# An antibody Fv against a PC4 domain protein from Bacillota

A tyrosine on the target's first strand lies where side chains from two antibody loops meet. The target is a transcriptional coactivator p15 (PC4) C-terminal domain-containing protein from Bacillota, and the binder is an antibody Fv. All structures and binding effects described here come from computation, and none has been measured in a laboratory.

Target sequence: MEFEIYKHIAAISKPNNGWTKELNYISWDSREPVYDLRTWNEDHTKMGKGVTITAGEMVRLKEVLEGMRVL

Starting design: VH: EVQLVESGGGLVKPGGSLRLSCAASGFKFKYLLMHWVRQAPGKGLEWVSSISQGGSGTYYADSVKGRFTISRDNSGNSLFLQMNSLRVEDTAVYYCARVLFRYSRAKGGSYHFNWGQGTLVTVSS VL: QSVLTQTPSASGTPGQRVTISCSGSRSNSGFSILYWFQQFPGAAPQLLIYRSTNRPSGVPARFSGSKSDTSASLAISGLRSEDEAHYYCAASDIFRSYYVFGGGTKVTVL

Computed backbone of the complex, before any changes:
Amino acid sequence: MEFEIYKHIAAISKPNNGWTKELNYISWDSREPVYDLRTWNEDHTKMGKGVTITAGEMVRLKEVLEGMRVL
Amino acid sequence: EVQLVESGGGLVKPGGSLRLSCAASGFKFKYLLMHWVRQAPGKGLEWVSSISQGGSGTYYADSVKGRFTISRDNSGNSLFLQMNSLRVEDTAVYYCARVLFRYSRAKGGSYHFNWGQGTLVTVSS
Amino acid sequence: QSVLTQTPSASGTPGQRVTISCSGSRSNSGFSILYWFQQFPGAAPQLLIYRSTNRPSGVPARFSGSKSDTSASLAISGLRSEDEAHYYCAASDIFRSYYVFGGGTKVTVL
């Protein structure tokens, strides 16, 4: 498995045992980059489960988030 | 092999304009944020501007806001900095830069932070 | 903007340990990435340390980074004449929209 992180967009959690939940723009195995939300260890060599988010999905997600209150 | 080559520097009078270019090769330019960083003679490094991969997000240091415009041409693998209303304090070597984290099983993970060799801008009367 | 402060110079003899500090207005909250760069005269900077403590592949182990609540440090163990250079710390915010550089430290090998 190979990957390239093109942009670290944000950590959305404080570290928990050295792991943070992050939003990144990332290429998996030389594929076209996607947005990705998952947990990572401190040096980005290990990852938890997460989801990939296409550019279209990110546009829609941004619209949804702008229209909501955090409950 | 990653290469970043800046050009367009030169001597200009205060109030004048210059356009800098950075030719990129050896990486997928269109996927990366790109940056301009400058260094005045005998001084430290100063971040100047950054641009998102699609070009819609542009960011500037307060010292250059309203005078400098960053842009990119992803089809031509080129980054630009339009510098207007130049001042003596804008005199510096200007670098373009990129940052990428890469992981492979063979090499592990590492950041790749690459700079060009720079182009000199001199603003004097 | 002067967010990162470095001492202007440090010196040592070959084989000694030299430590350079970098301090900001607030310790990193876990949302900023701190870098160290080495710059030789007439050359562009080169990355030595990322995320305060991590060494890229190819950087000698005698370079190490550490951090505390209020500052970060770069240490050069086993100082060599080729280590004479300027060293800069730099930080990015959580969105990586811009970078702040320290003023630089000139390391002299006596």
């Amino acid at each position: 498995m190979e990957f390239e992180i093109y942009k670290h967009i944000a950590a959305i959690s404080k570290p928990n045992n050295g792991w943070t939940k992050e939003l990144n723009y990332i290429s998996w195995d030389s594929r076209e980059p996607v947005y990705d939300l998952r947990t990572w260890n401190e040096d980005h060599t290990k990852m938890g489960k997460g989801v990939t988010i296409t550019a279209g999905e990110m546009v829609r997600l941004k619209e949804v988030l702008e229209g909501m209150r955090v409950l | 092999e990653v290469q970043l080559v800046e050009s367009g520097g030169g001597l200009v009078k205060p109030g004048g304009s210059l356009r800098l270019s950075c030719a990129a090769s050896g990486f997928k330019f269109k996927y990366l944020l790109m940056h301009w960083v400058r260094q005045a003679p005998g001084k430290g490094l100063e971040w100047v501007s950054s641009i998102s991969q699609g070009g819609s997000g542009t960011y500037y240091a307060d010292s250059v806001k309203g005078r400098f415009t960053i842009s990119r041409d992803n089809s031509g693998n080129s980054l630009f900095l339009q510098m207007n209303s130049l001042r003596v304090e804008d005199t510096a070597v200007y670098y373009c830069a990129r940052v990428l984290f890469r992981y492979s099983r063979a090499k592990g993970g590492s950041y790749h932070f690459n700079w060009g060799q720079g182009t000199l801008v001199t603003v004097s009367s | 903007q002067s967010v990162l402060t470095q001492t202007p110079s440090a010196s040592g003899t070959p084989g000694q340990r030299v430590t350079i500090s970098c301090s900001g207005s607030r310790s990193n909250s876990g949302f900023s990435i701190l870098y160290w760069f080495q710059q030789f005269p007439g050359a562009a900077p080169q990355l030595l340390i990322y995320r305060s403590t991590n060494r890229p592949s190819g950087v000698p182990a005698r370079f190490s980074g550490s951090k505390s609540d209020t500052s970060a440090s770069l240490a050069i163990s086993g100082l060599r004449s080729e280590d004479e250079a300027h060293y800069y710390c730099a930080a990015s915010d959580i969105f990586r929209s811009y970078y702040v550089f320290g003023g630089g430290t000139k390391v002299t090998v006596l």

Binder residues carry the prefix H: (heavy chain) or L: (light chain) and are numbered sequentially along each chain. Unprefixed residues belong to the target. The tyrosine, Y6, is contacted by H:Y31, H:L32 and H:L100. Beside it, CDR-H3 pairs with the strand through backbone hydrogen bonds from H:F101 to I5 and from H:Y103 to F3.

(1) The swaps L:G30→E and L:I33→Y, both in CDR-L1, are predicted to be neutral. Position L:30 makes no lasting contact in either form. The isoleucine only grazes H8, whereas the tyrosine lies against H8 and E22 and hydrogen-bonds to E22. Elsewhere, H:Q53 gains a hydrogen bond to Y25 and L:F31 leaves A11. The changes may offset one another, and the starting design stays.

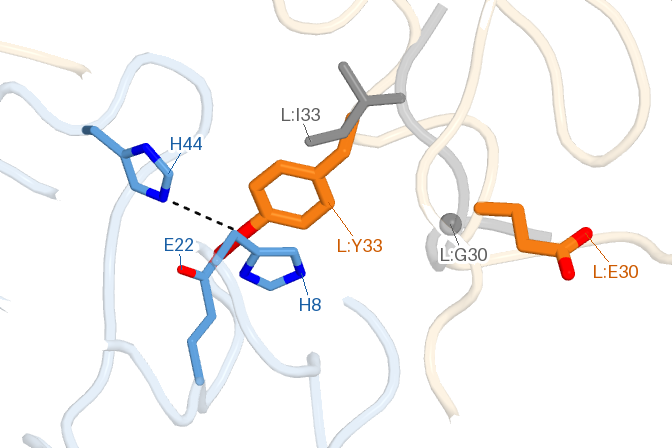
L:I33→Y and L:G30→E with H8, E22 and H44, showing old side chains in gray, new ones in orange and target residues in blue. In every panel, a dashed line is a polar contact in that particular model; a bond that most other predictions lack is treated as absent in the text.

(2) Combining H:L32→I in CDR-H1 with H:R102→G in CDR-H3 is predicted to be deleterious. The leucine rests on Y6 and the arginine forms a salt bridge with E4, but the variant cannot be placed reliably. Glycine removes the charge and may loosen the paired backbone, although the branched isoleucine could also contribute.

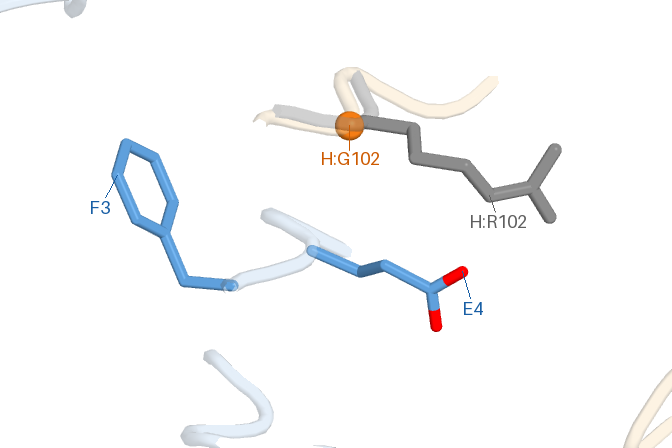
H:R102→G with F3 and E4.

(3) On its own, H:G109→D in CDR-H3 is predicted to be strongly deleterious. The glycine just brushes T45, and with aspartate no dependable binding mode emerges. There may be no room for a side chain, the loop may need glycine's backbone freedom, or the acid may be repelled by nearby D43.

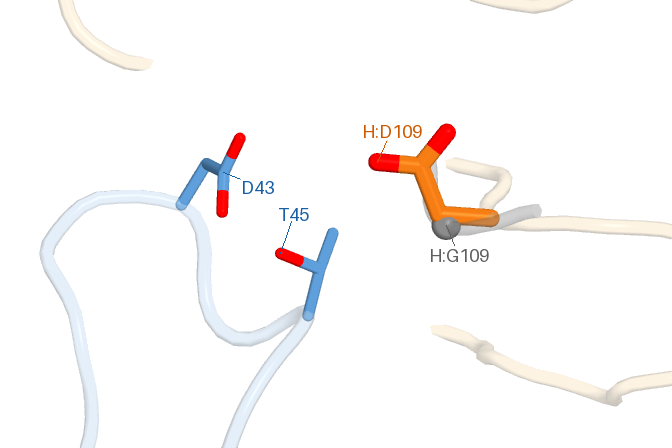
H:G109→D with D43 and T45.

(4) H:Q53→H in CDR-H2 and L:F95→Y in CDR-L3 are together predicted to be neutral. Histidine keeps glutamine's contact with Y25 and adds a hydrogen bond to it, while the tyrosine gives up phenylalanine's faint contact with I9 and A10. Neither swap is kept.

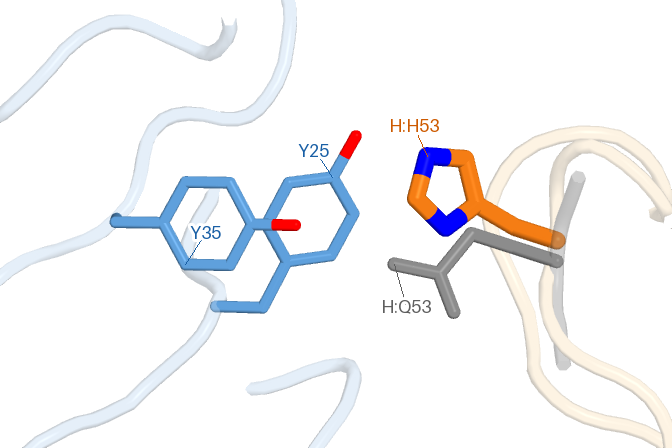
H:Q53→H with Y25 and Y35.

(5) A design with H:Y31→R in CDR-H1 and H:Y103→R in CDR-H3 is predicted to be strongly deleterious. The original H:Y31 covers Y6, E32 and P33, and H:Y103 lies against F3 and T45. With both rings replaced by flexible cations, the binder's position becomes uncertain. Lost aromatic packing is a plausible cause, but the effect cannot be assigned to either swap.

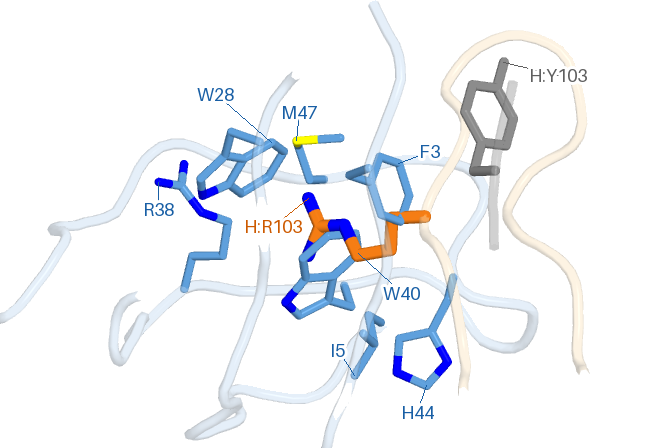
H:Y103→R, with the variant laid onto the earlier design's pose, among target residues including F3, I5 and H44.

(6) Pairing H:Y103→R with its neighbor H:S104→N is predicted to be strongly deleterious. The serine normally sits against E2, and again the variant has no trustworthy pose. Arginine at H:103 is common to this design and the last, which suggests that the surface around F3 prefers a ring, though the swap is never tested alone.

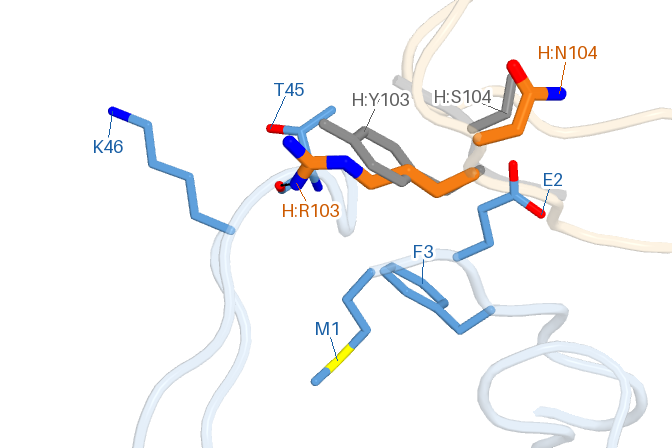
H:Y103→R and H:S104→N with E2, F3 and T45.

(7) The three swaps H:F101→E in CDR-H3, L:T53→K in CDR-L2 and L:I94→S in CDR-L3 are predicted to be beneficial. Glutamate loses phenylalanine's contact with F3 but keeps the backbone bond to I5, still touches I5 and H44, and adds a hydrogen bond to H44. Lysine forms a salt bridge with E42, where threonine made no lasting contact. Serine only skims I9, while isoleucine skimmed H8 through A10.

The new polar pairings plausibly outweigh the contacts lost between H:L100 and E4, H:Y103 and T45, and L:R51 and the E42 backbone. All three swaps pass into the best design so far.

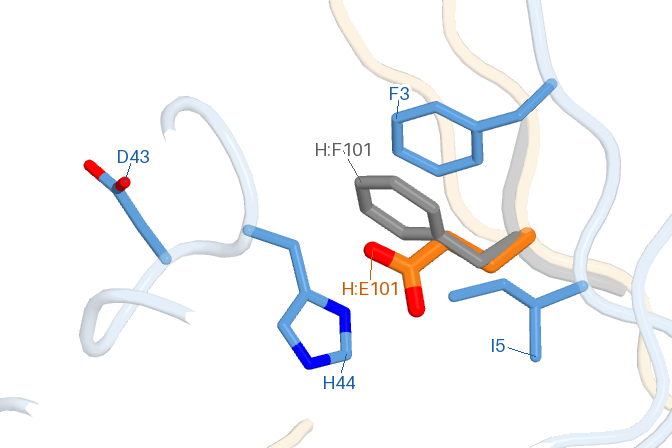
H:F101→E with F3, I5, D43 and H44.

(8) Made alone on this background, L:I33→Y is predicted to be beneficial and is carried forward. Isoleucine has no stable contact here, but tyrosine reaches H8 and hydrogen-bonds to H44, and L:F31 gains contact with S13. A long ring with a polar tip appears to suit the space between the two histidines. In design 1 it bonded to E22 instead, so the background or the accompanying swap may explain the different outcome.

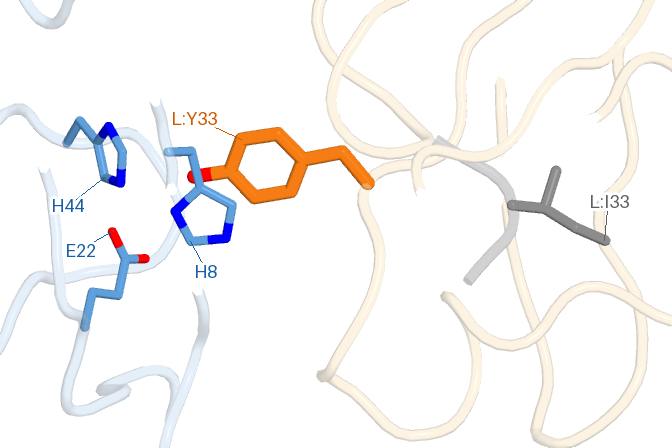
L:I33→Y with H8, E22 and H44, the old binder laid onto the new pose.

(9) H:S104→R in CDR-H3, L:S29→A in CDR-L1 and L:N54→R in CDR-L2 are jointly predicted to be neutral. H:R104 touches E2 as serine does, and H:R105 gains contact with E2, including a backbone hydrogen bond. L:R54 turns a faint contact with D43 into a salt bridge. Alanine loses serine's slight touch on K14, and L:F31 leaves S13. A new salt bridge does not guarantee a predicted gain, perhaps because both charges must shed water. The swaps are dropped.

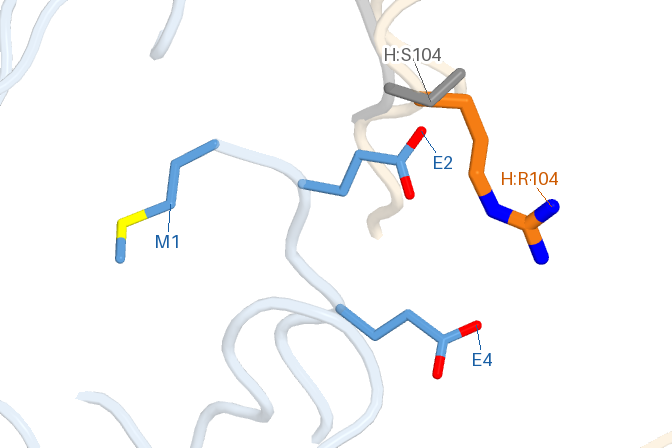
H:S104→R with M1, E2 and E4.

(10) L:N54→F, together with L:S92→D in CDR-L3, is predicted to be beneficial. Where asparagine hardly reaches D43, phenylalanine lies across E42 and D43, although L:R51 loses a hydrogen bond to the D43 backbone. The aspartate comes just within reach of K7 and H8, which serine does not. The ring may cover the nonpolar parts of the acidic loop, and the acid may be drawn toward K7. Their contributions are not separated, and both join the best design so far.

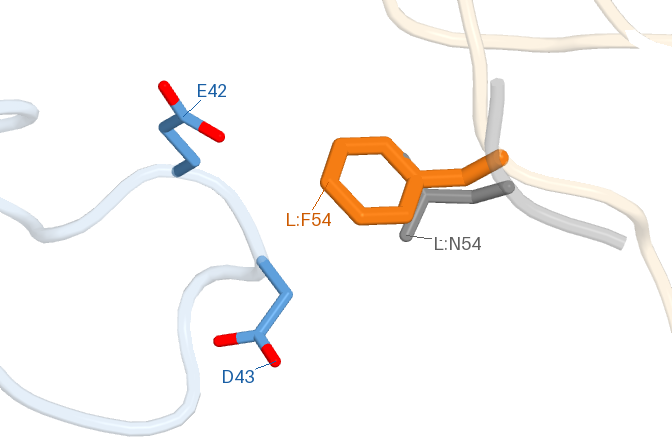
L:N54→F with E42 and D43.

(11) The pair H:Y31→K and L:Y33→E is predicted to be deleterious. Lysine keeps contact with Y6 but loses tyrosine's packing on P33 and its hydrogen bond to E32. Glutamate still touches H8 but lacks tyrosine's hydrogen bonds to H8 and H44. Each swap thins the interface, and either could account for the result.

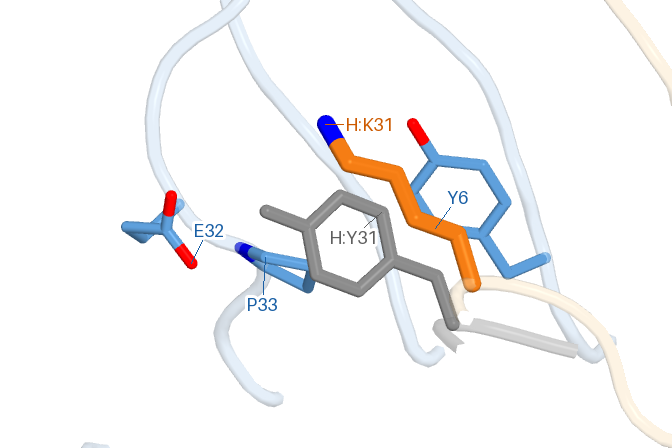
H:Y31→K with Y6, E32 and P33.

(12) Two tyrosine swaps, H:R105→Y in CDR-H3 and L:F54→Y, are predicted to be deleterious. Position H:105 only grazes M1 in both forms, and L:54 stays on E42 and D43. L:R51 loses its hydrogen bond to the E42 backbone, but otherwise the contacts explain little. Removing a positive charge near this acidic site may matter.

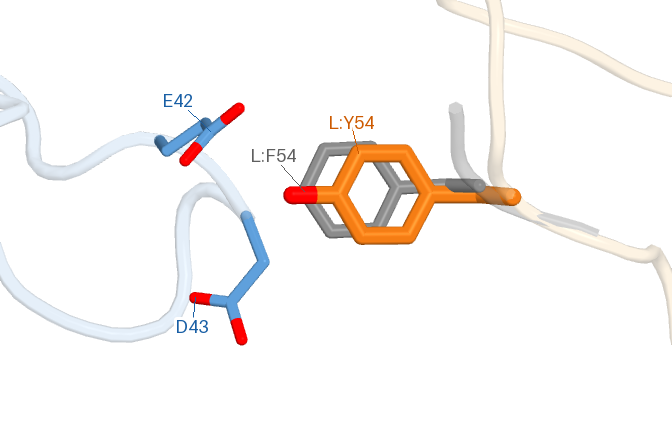
L:F54→Y with E42 and D43.

(13) Making H:Y31→R alongside L:R51→S in CDR-L2 is predicted to be neutral. The new arginine trades tyrosine's contacts with P33 and E32 for a salt bridge with E4 and hydrogen bonds to Y6 and S27. Serine merely brushes E42, giving up arginine's bonds to the E42 backbone and H44. Several other contacts shift, including the loss of L:Y33's bond to H8.

Gains and losses may cancel, and neither swap is kept. That arginine can be accommodated at H:31 casts further suspicion on H:Y103→R in design 5.

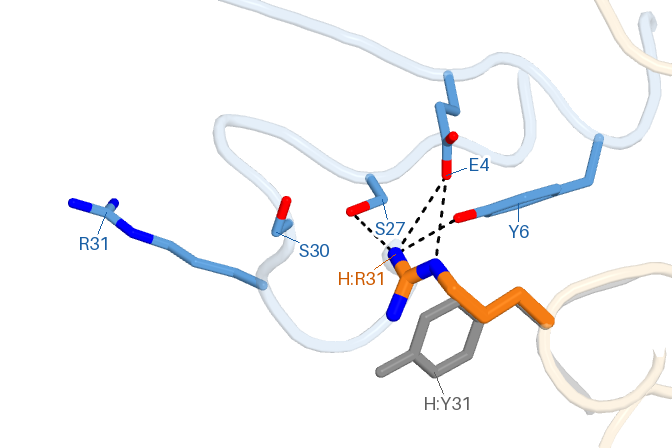
H:Y31→R with E4, Y6 and S27, the old binder laid onto the new pose.

(14) The adjacent swaps H:E101→H and H:R102→H are predicted to be strongly deleterious. H:H101 retains the backbone bond to I5 and still touches H44, but loses its packing on I5 and the hydrogen bond to H44. H:H102 reduces the salt bridge with E4 to a hydrogen bond. New contacts elsewhere, including a salt bridge from L:R51 to E22, do not compensate. Backbone pairing seems insufficient without well-matched side chains.

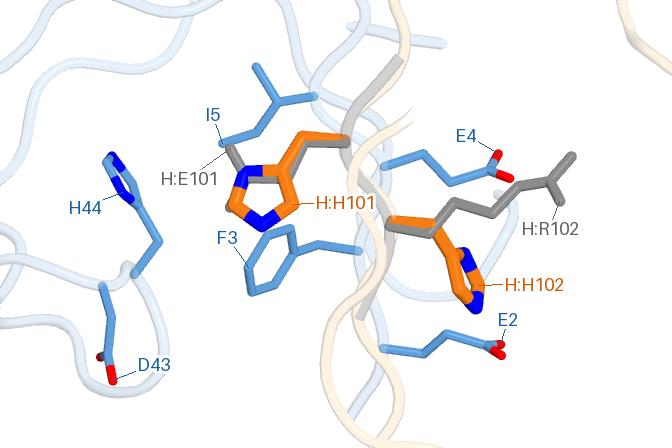
H:E101→H and H:R102→H with E4, I5 and H44.

(15) L:R51→Y with L:S94→L is predicted to be deleterious. Tyrosine preserves arginine's packing and hydrogen bond with H44, but loses the positive charge and the bond to the E42 backbone. Leucine settles on I9, which serine only skims, and H:Y103 and L:Y33 gain contact with T45 and A11, respectively. Since serine at L:51 is tolerated in design 13, lost charge is an incomplete explanation, and the bulk of either new residue may contribute.

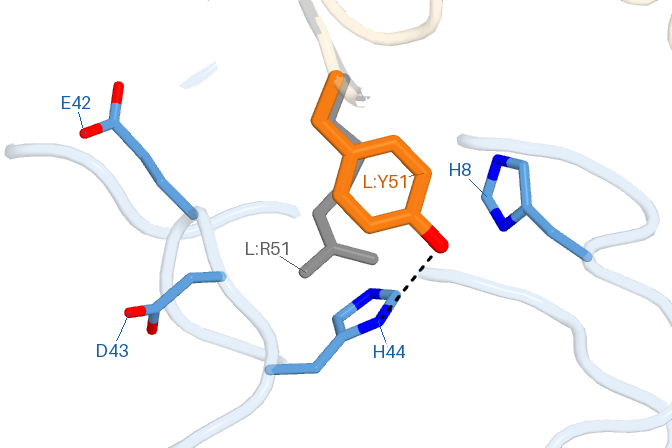
L:R51→Y with H8, E42, D43 and H44.

(16) Together, H:L33→Q in CDR-H1 and L:S94→W are predicted to be neutral. Glutamine lies against K7 just as leucine does, and tryptophan, for all its size, only grazes I9 and A10, as serine does. The interface changes little, and the best design so far stands.

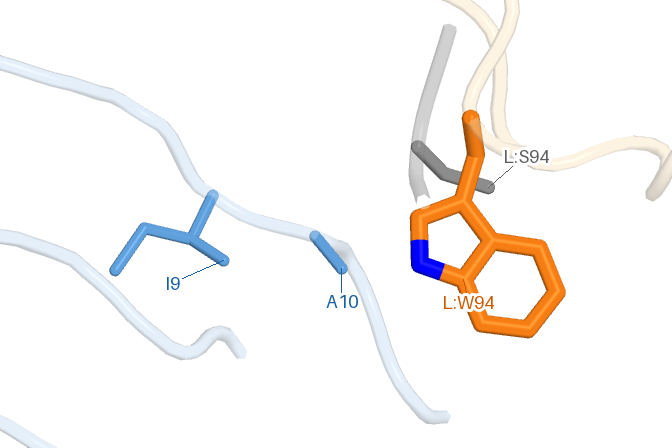
L:S94→W with I9 and A10.

(17) The combination of H:L33→E and H:Q53→H is predicted to be beneficial, and both swaps are kept. Glutamate maintains leucine's contact with K7 and adds a salt bridge, while histidine adds a hydrogen bond to Y25. CDR-L3 also engages more closely, with L:S94 on I9, L:F95 on A10 and L:S97 hydrogen-bonded to K7. H:Q53→H appears in neutral design 4 and uncharged H:Q33 in neutral design 16. This points toward the salt bridge as the source of the gain, without isolating it.

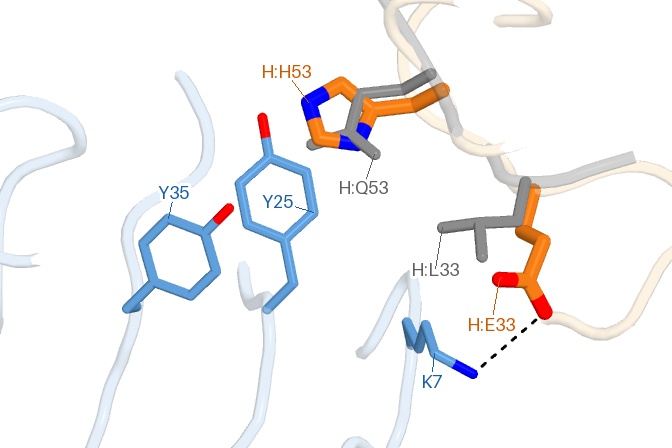
H:Q53→H and H:L33→E with K7, Y25 and Y35.

Design 17 is the best overall. It is predicted to bind far better than the starting design, and its interface is modelled with confidence. It carries H:L33→E, H:Q53→H, H:F101→E, L:I33→Y, L:T53→K, L:N54→F, L:S92→D and L:I94→S.

Final design: VH: EVQLVESGGGLVKPGGSLRLSCAASGFKFKYLEMHWVRQAPGKGLEWVSSISHGGSGTYYADSVKGRFTISRDNSGNSLFLQMNSLRVEDTAVYYCARVLERYSRAKGGSYHFNWGQGTLVTVSS VL: QSVLTQTPSASGTPGQRVTISCSGSRSNSGFSYLYWFQQFPGAAPQLLIYRSKFRPSGVPARFSGSKSDTSASLAISGLRSEDEAHYYCAADDSFRSYYVFGGGTKVTVL

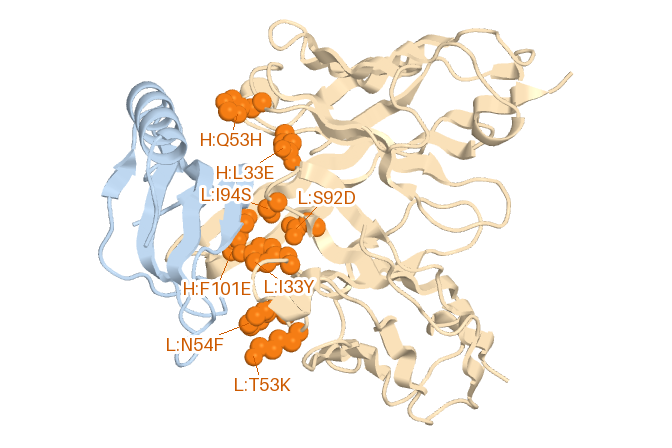
The whole final complex, with the target in pale blue, the binder in pale orange and side chains that differ from the start as orange spheres.

Against this target, the predictions favor a CDR-H3 that pairs its backbone with F3 and I5 and matches the surrounding side chains: glutamate at H:101 for H44, arginine at H:102 for E4, and an aromatic ring at H:103 for F3. Around this core they favor packing on Y6 from H:Y31 and H:L32, an acid at H:33 for K7, and a hydrogen-bonding ring at H:53 for Y25. On the light chain, tyrosine at L:33 suits H8, while arginine at L:51, lysine at L:53 and phenylalanine at L:54 suit the loop from E42 to H44.

The predictions disfavor aspartate in place of H:G109, arginine at H:103, and designs that give up the charged pair at H:101 and H:102. Extra bulk at L:94 brings no evident predicted benefit. Only L:I33→Y and H:G109→D are tested singly, so the other preferences are inferences from combined swaps.